# A nanobody against an Acinetobacter lipoprotein

The nanobody covers a patch of loops, short stretches of strand and part of a helix on a J517_1871 family lipoprotein from Acinetobacter baumannii. All structures and outcomes here are computational estimates, and none has been measured.

Target sequence: TTTDLSGFWTGNNGPYGVTYSFNKDGTGLMCSSWNGKDSLEKLKIHGDEIILQSGLKQTIKSKTETKLELNVKYYGGGSYQYSPDPKLINASPYCEKALRN

Starting nanobody: QVQLVESGGSLVQPGGSLRLSCAASGRTFSIYAVGWFRQAPGKEREFVAAILLSGGYTNYADSAKGRFTLSRDNTKNTVYLQMNSLKPDDTAVYYCAAREGSLFGYRSETYDYWGQGTQVTVSS

Folding the sequences together gives this model.
């Protein structure tokens, strides 16, 4: 379920604007931004898990051509949805800049 | 459809404060986010701040952070932008904008409805 994710995906994680960049080789980046609290973190996809550089894990619950749903279990857990954003028009200014490089 | 009406723009001295209002009417139940943008003469319209209506979360441009505060009054379908410590660089027409869907945006082209704007001038 990993190789079809390549590209940019944007959604909201609570107050954070979050954009993922997935490479075809299963590596990528997770960028999040809220009021100057910005982060960019490397990730790897293994099976249905996204493993962040910090060691935190996110589960891919579903993926279609228009929607990516992730489940996270930390901070009380939750399910978050993301949509393709190939031109980064929904990304935060920080993430648009960070991910275009 | 949704109509947005801004008010509260005026002339103010540097260091002063001003409160802008954005009153929404129409089919407001579909609105996910309300944002403020501004456009100074000769510049492109830029993002100032936005609030997510379902959670009340706010997001601010760097130029506004620490000086501007968004709030809302759901009983009046109104969003307020409290602007403190105003500087000449804040001089602009301020626009209220609203977006349907499930994302807020930082770019003006992602917003669906716009008000006519209210002029804010910061000058001695």
């Amino acid at each position: 379920t990993t190789t079809d994710l390549s590209g940019f995906w944007t959604g909201n994680n609570g107050p954070y604007g979050v954009t993922y960049s997935f490479n075809k080789d299963g590596t990528g980046l997770m960028c999040s931004s809220w009021n100057g609290k910005d982060s960019l973190e490397k990730l790897k996809i293994h099976g249905d898990e996204i493993i962040l550089q910090s060691g935190l894990k996110q589960t891919i619950k579903s993926k279609t051509e228009t929607k990516l749903e992730l489940n996270v279990k930390y901070y009380g857990g939750g399910s978050y949805q993301y949509s393709p954003d190939p031109k980064l028009i929904n990304a935060s200014p920080y993430c648009e800049k960070a991910l275009r490089n | 459809q949704v109509q947005l009406v801004e008010s509260g723009g005026s002339l103010v001295q540097p260091g002063g404060s001003l409160r802008l209002s954005c009153a929404a009417s129409g089919r407001t139940f579909s609105i996910y986010a309300v944002g403020w943008f501004r456009q100074a003469p000769g510049k492109e319209r830029e993002f100032v701040a936005a609030i997510l209506l379902s959670g009340g979360y706010t997001n601010y441009a760097d130029s506004a952070k620490g000086r501007f505060t968004l709030s809302r009054d759901n009983t009046k379908n109104t969003v307020y932008l409290q602007m403190n410590s105003l500087k000449p660089d804040d001089t602009a027409v301020y626009y209220c904008a609203a977006r349907e869907g499930s994302l807020f945006g930082y770019r003006s082209e992602t917003y669906d409805y716009w008000g006519q704007g209210t002029q804010v001038t910061v000058s001695s």

Numbering runs sequentially along each chain and follows no antibody scheme. Around the binder's CDR2, Y57 rests on target G14 and P15, while T58 and Y60 make backbone hydrogen bonds in the region of target W34 and N35. CDR3 reaches target G11, I89 to P93, and E96. Each round alters the working design, the best one so far.

## CDR3 and its neighbours

What follows from changing F to Y at binder position 104?

Computed binding goes up sharply, and the change is kept. F104 only grazes target N12, whereas Y104 lies against target P15 and hydrogen bonds to its backbone. The added hydroxyl probably anchors the ring to this loop. Binder N59 also gains a hydrogen bond to the backbone of target N35.

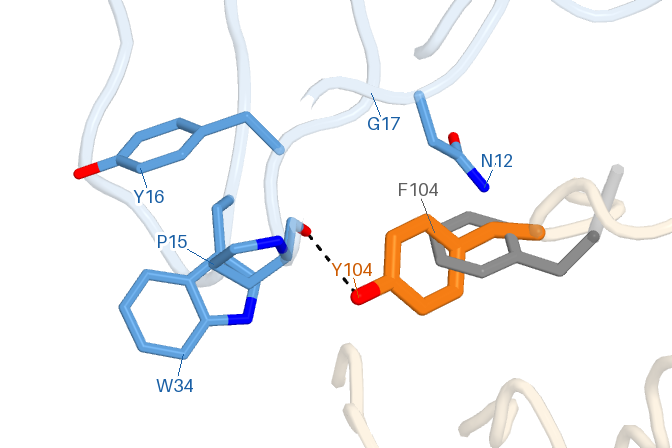
F to Y at position 104 is shown near target N12, P15 and W34, with the old side chain gray, the new one orange and target residues blue. In every panel, a dashed line is a polar contact in that particular model; the description keeps to bonds found in a majority of the models.

How does Y to N at position 106 fare?

It brings a large predicted loss. Binder Y106 spreads across target A91, S92 and P93, and the variant cannot be placed reliably. Asparagine is probably too small and polar to replace that broad ring.

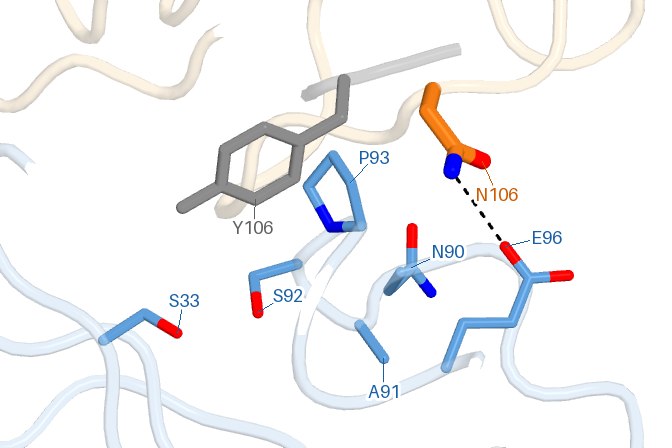
Y to N at position 106 appears beside target A91, S92 and P93.

What about L to W at position 52, with R to L at position 99?

This variant is expected to be a much weaker binder, and its placement is uncertain. In the working design, L52 brushes target N12 and G14, and R99 hydrogen bonds to target N90. Leucine cannot supply that side-chain bond and tryptophan may crowd the target, but the two effects are not separated.

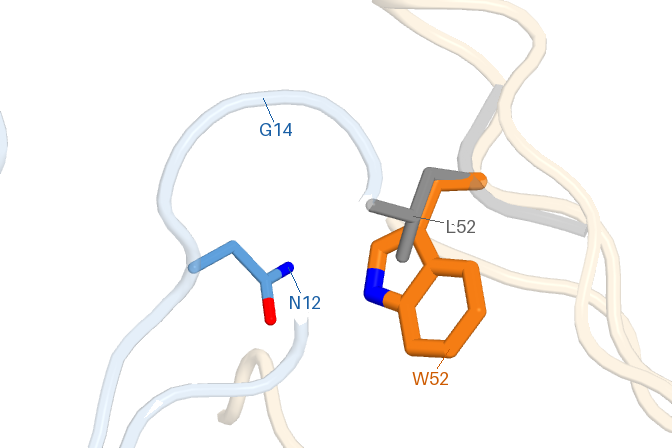
L to W at position 52 is shown near target N12 and G14, with the variant laid onto the earlier design's pose.

What comes of S to N at position 102 and L to I at position 103?

Computed binding is about level, so the pair is not adopted. Binder I103 keeps leucine's contacts with target G11 and N90 and adds T10. Position 102 loses its backbone hydrogen bond to target N12, while binder L52 settles against that residue. These shifts may cancel.

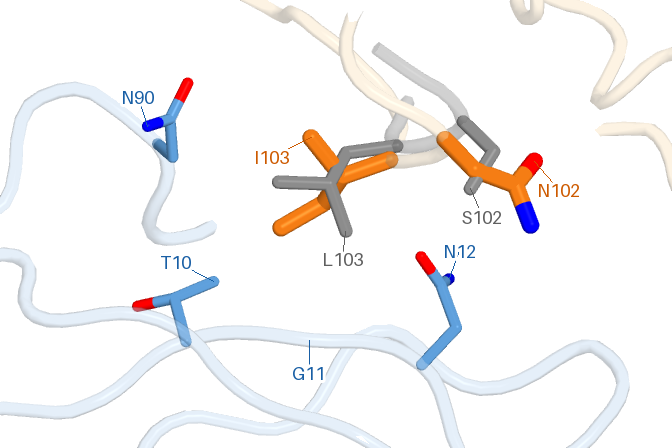
S to N at position 102 and L to I at position 103 appear with target T10, G11, N12 and N90.

What happens with Y to F at position 104 and T to V at position 110?

The modelled interface deteriorates. Binder V110 touches target I89 as threonine does, but F104 gives up target P15 to lie against N12, and binder N59 loses its bond to target N35. Given the first round, the missing hydroxyl is the likely cause.

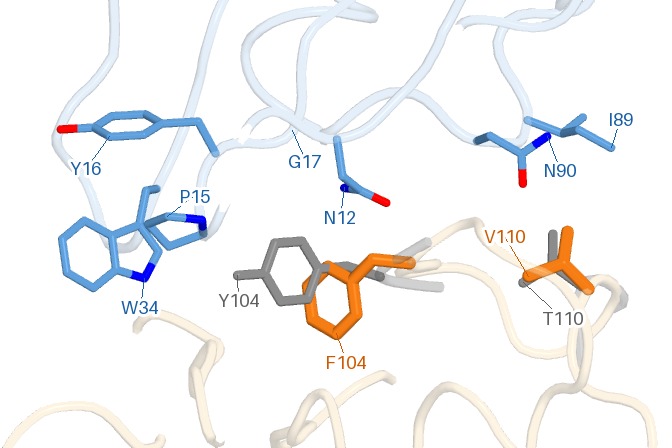
Y to F at position 104 and T to V at position 110 are drawn with target N12, P15 and I89.

How does the design respond to Y to S at position 106?

The predicted effect is strongly negative, and no dependable binding arrangement emerges. Serine has a hydroxyl but no ring to cover target A91 to P93, which suggests that a hydroxyl alone is not enough here.

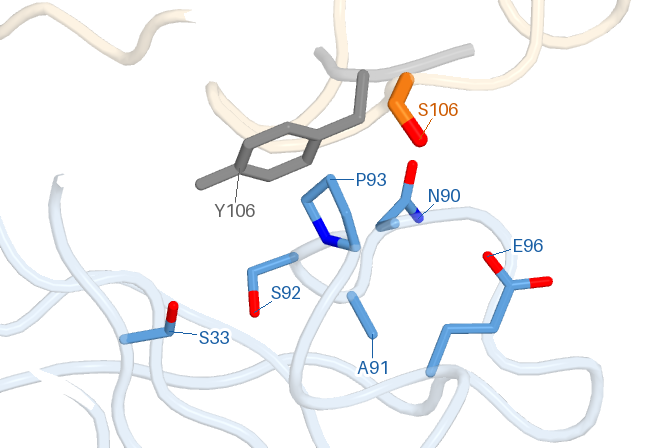
Y to S at position 106 is shown beside target A91, S92 and P93.

What if S to N at position 102 is paired with T to V at position 110?

The result is a predicted gain, and both changes join the working design. Binder N102 retains the backbone hydrogen bond to target N12, V110 stays on target I89, and binder L103 now reaches target T10. Valine may suit the nonpolar isoleucine better than threonine does, though neither change is tested alone.

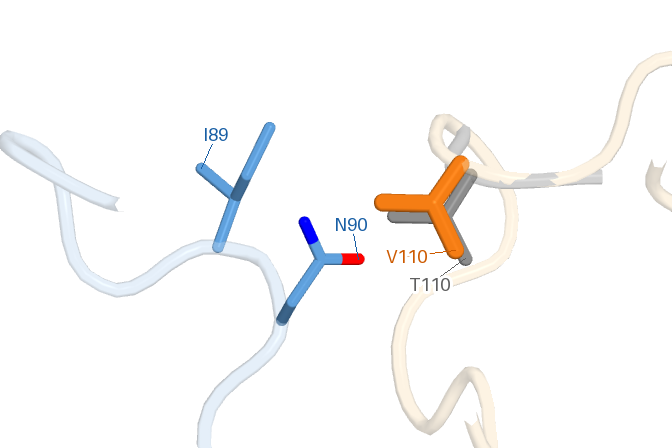
T to V at position 110 appears with target I89 and N90.

## The CDR2 side and its flanking loops

What is the effect of Y to F at position 57 with N to T at position 59?

The modelled interface holds roughly steady, and the working design stays as it is. Binder F57 covers target G14 and P15 as tyrosine does, so this hydroxyl seems dispensable. Binder T59, like asparagine, hydrogen bonds to target N35.

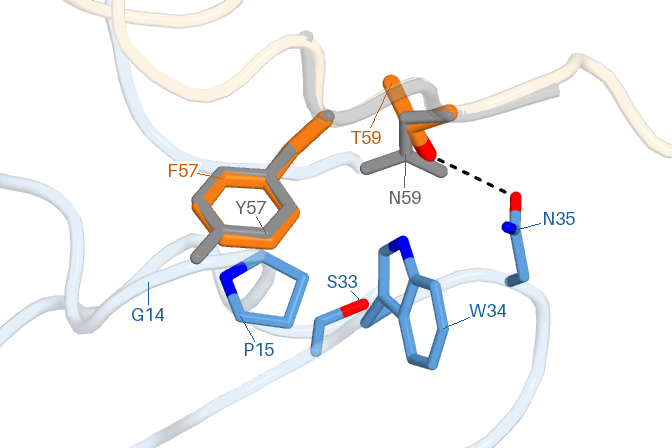
Y to F at position 57 and N to T at position 59 are shown with target G14, P15, W34 and N35.

Where do A to S at position 33 and Y to D at position 57 lead?

Computed binding goes down steeply, with no trustworthy placement for the variant. Binder A33, in CDR1, has no lasting target contact, while Y57 covers target G14 and P15. Trading that ring for a small charged group is the likelier cause.

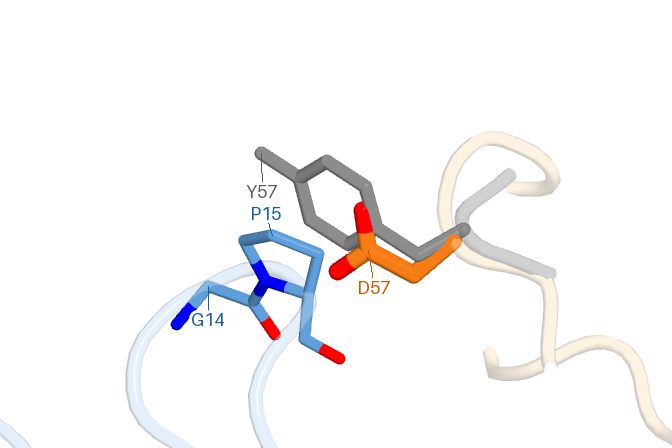
Y to D at position 57 appears near target G14 and P15, with the variant laid onto the earlier design's pose.

And V to M at position 34 together with Y to D at position 57?

This pair is expected to make a weaker binder. Neither residue at binder position 34 steadily contacts the target. Binder D57 keeps target P15 but loses G14, and neighbouring T58 loses its backbone hydrogen bond to target N35. The ring may therefore help seat this part of CDR2.

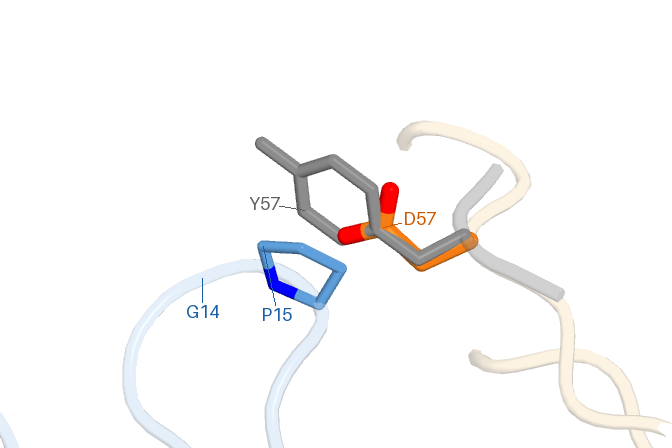
Y to D at position 57 is drawn beside target G14 and P15.

What results from N to M at position 59 and Y to M at position 106?

The predicted loss is large. Binder M59 leans on target W34 but lacks asparagine's bond to the N35 backbone. In CDR3, M106 touches target P93 and leaves A91 and S92. Either shortfall could contribute.

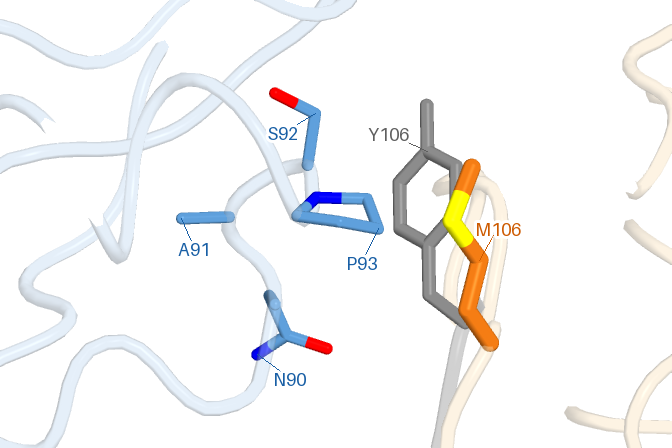
Y to M at position 106 appears with target N90 to P93.

How do Y to L at position 57 and T to W at position 58 play out?

The modelled interface deteriorates badly, leaving the new contacts uncertain. Leucine may fit target G14 and P15 less well than a flat ring, and bulky tryptophan may disturb the backbone hydrogen bonds between binder T58 and target W34 and N35.

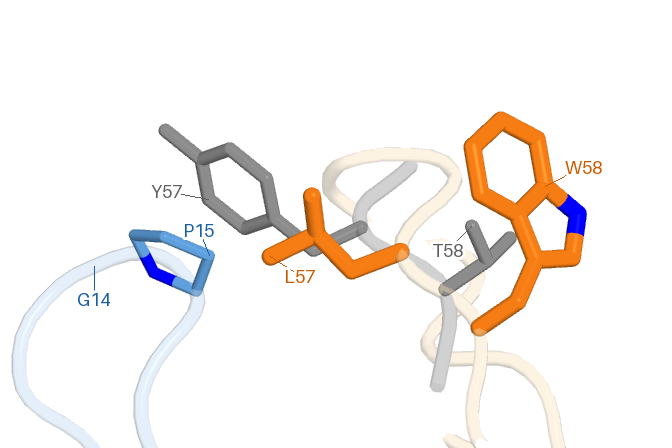
Y to L at position 57 and T to W at position 58 are shown near target G14 and P15.

What does Y to D at position 57 do alone?

Computed binding falls a long way, and the variant has no reliable placement. This change is thus sufficient for a large predicted loss. Target G14 and P15 offer a surface for a ring but no positive charge, which probably makes aspartate a poor partner.

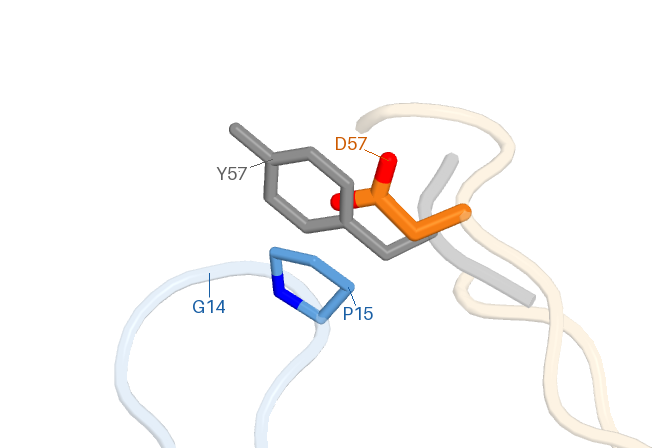
Y to D at position 57 appears next to target G14 and P15.

## Across the three binding loops

What follows from N to H at position 59 and R to N at position 107?

A much weaker binder is expected. Binder H59 keeps the bond to target N35 and adds contact with W34. Binder R107 lies on target I89 and forms a salt bridge with E96, despite the nearby positive charge of target R100; N107 loses the bridge and hardly reaches I89. Binder N102 also loses its bond to target N12, although Y104 gains contact there. Losing arginine's reach and charge is the most plausible explanation, but it is not isolated.

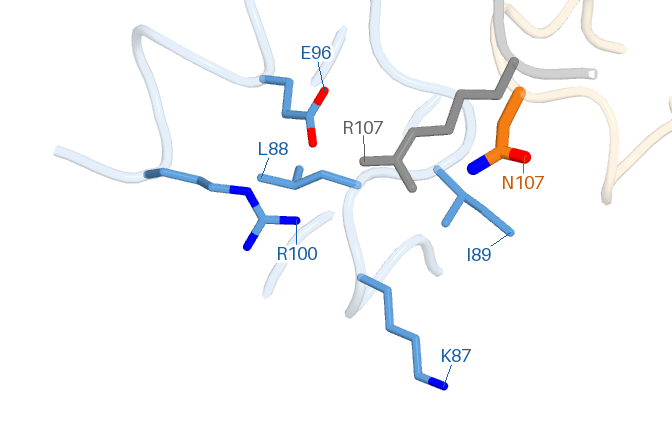
R to N at position 107 is shown with target I89, E96 and R100.

What about V to M at position 34 with G to E at position 55?

The predicted effect is positive, and both changes are kept. Neither binder position holds a steady target contact before or after. Binder N59 gains contact with target W34, so the effect may be indirect, but the contacts do not reveal how it arises.

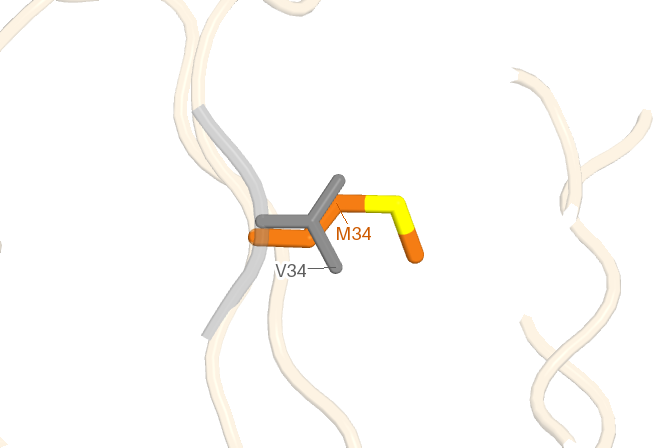
V to M at position 34 is shown with no target residue close enough to draw.

How does Y to M at position 106 fare by itself?

Computed binding goes down. Binder M106 meets target S92 and P93 but misses A91. A long nonpolar chain seems to replace part of the ring's packing, which would explain a milder loss than with asparagine or serine, although those changes are made in an earlier working design.

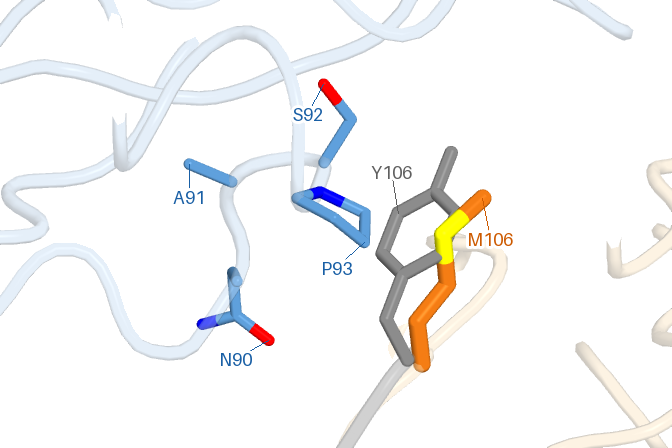
Y to M at position 106 is drawn beside target A91, S92 and P93.

## The whole interface

The best design carries V to M at position 34, G to E at 55, S to N at 102, F to Y at 104 and T to V at 110. Its interface is confidently modelled, and it is expected to be a much stronger binder than the starting nanobody.

Final nanobody: QVQLVESGGSLVQPGGSLRLSCAASGRTFSIYAMGWFRQAPGKEREFVAAILLSEGYTNYADSAKGRFTLSRDNTKNTVYLQMNSLKPDDTAVYYCAAREGNLYGYRSEVYDYWGQGTQVTVSS

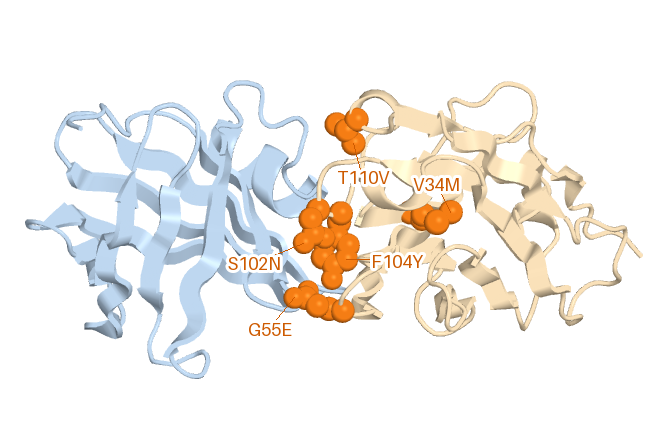
The final complex has the target in pale blue and the binder in pale orange, with side chains that differ from the start as orange spheres.

The predictions favor three aromatic rings on the binder, each lying against a target proline. Position 104 prefers tyrosine, whose hydroxyl can bond to the P15 backbone. Position 57 appears to accept tyrosine or phenylalanine over G14 and P15. Position 106 does best with tyrosine across A91 to P93.

Around these rings, they favor keeping binder R107 opposite target I89 and E96, binder R99 bonded to target N90, and the hydrogen bonds from binder positions 58 to 60 to target W34 and N35, though no round tests these singly. Binder N102 with V110, and M34 with E55, are supported only as pairs. The predictions argue against aspartate at 57, small polar residues or methionine at 106, and removing the hydroxyl at 104, and more tentatively against tryptophan at 52 or 58.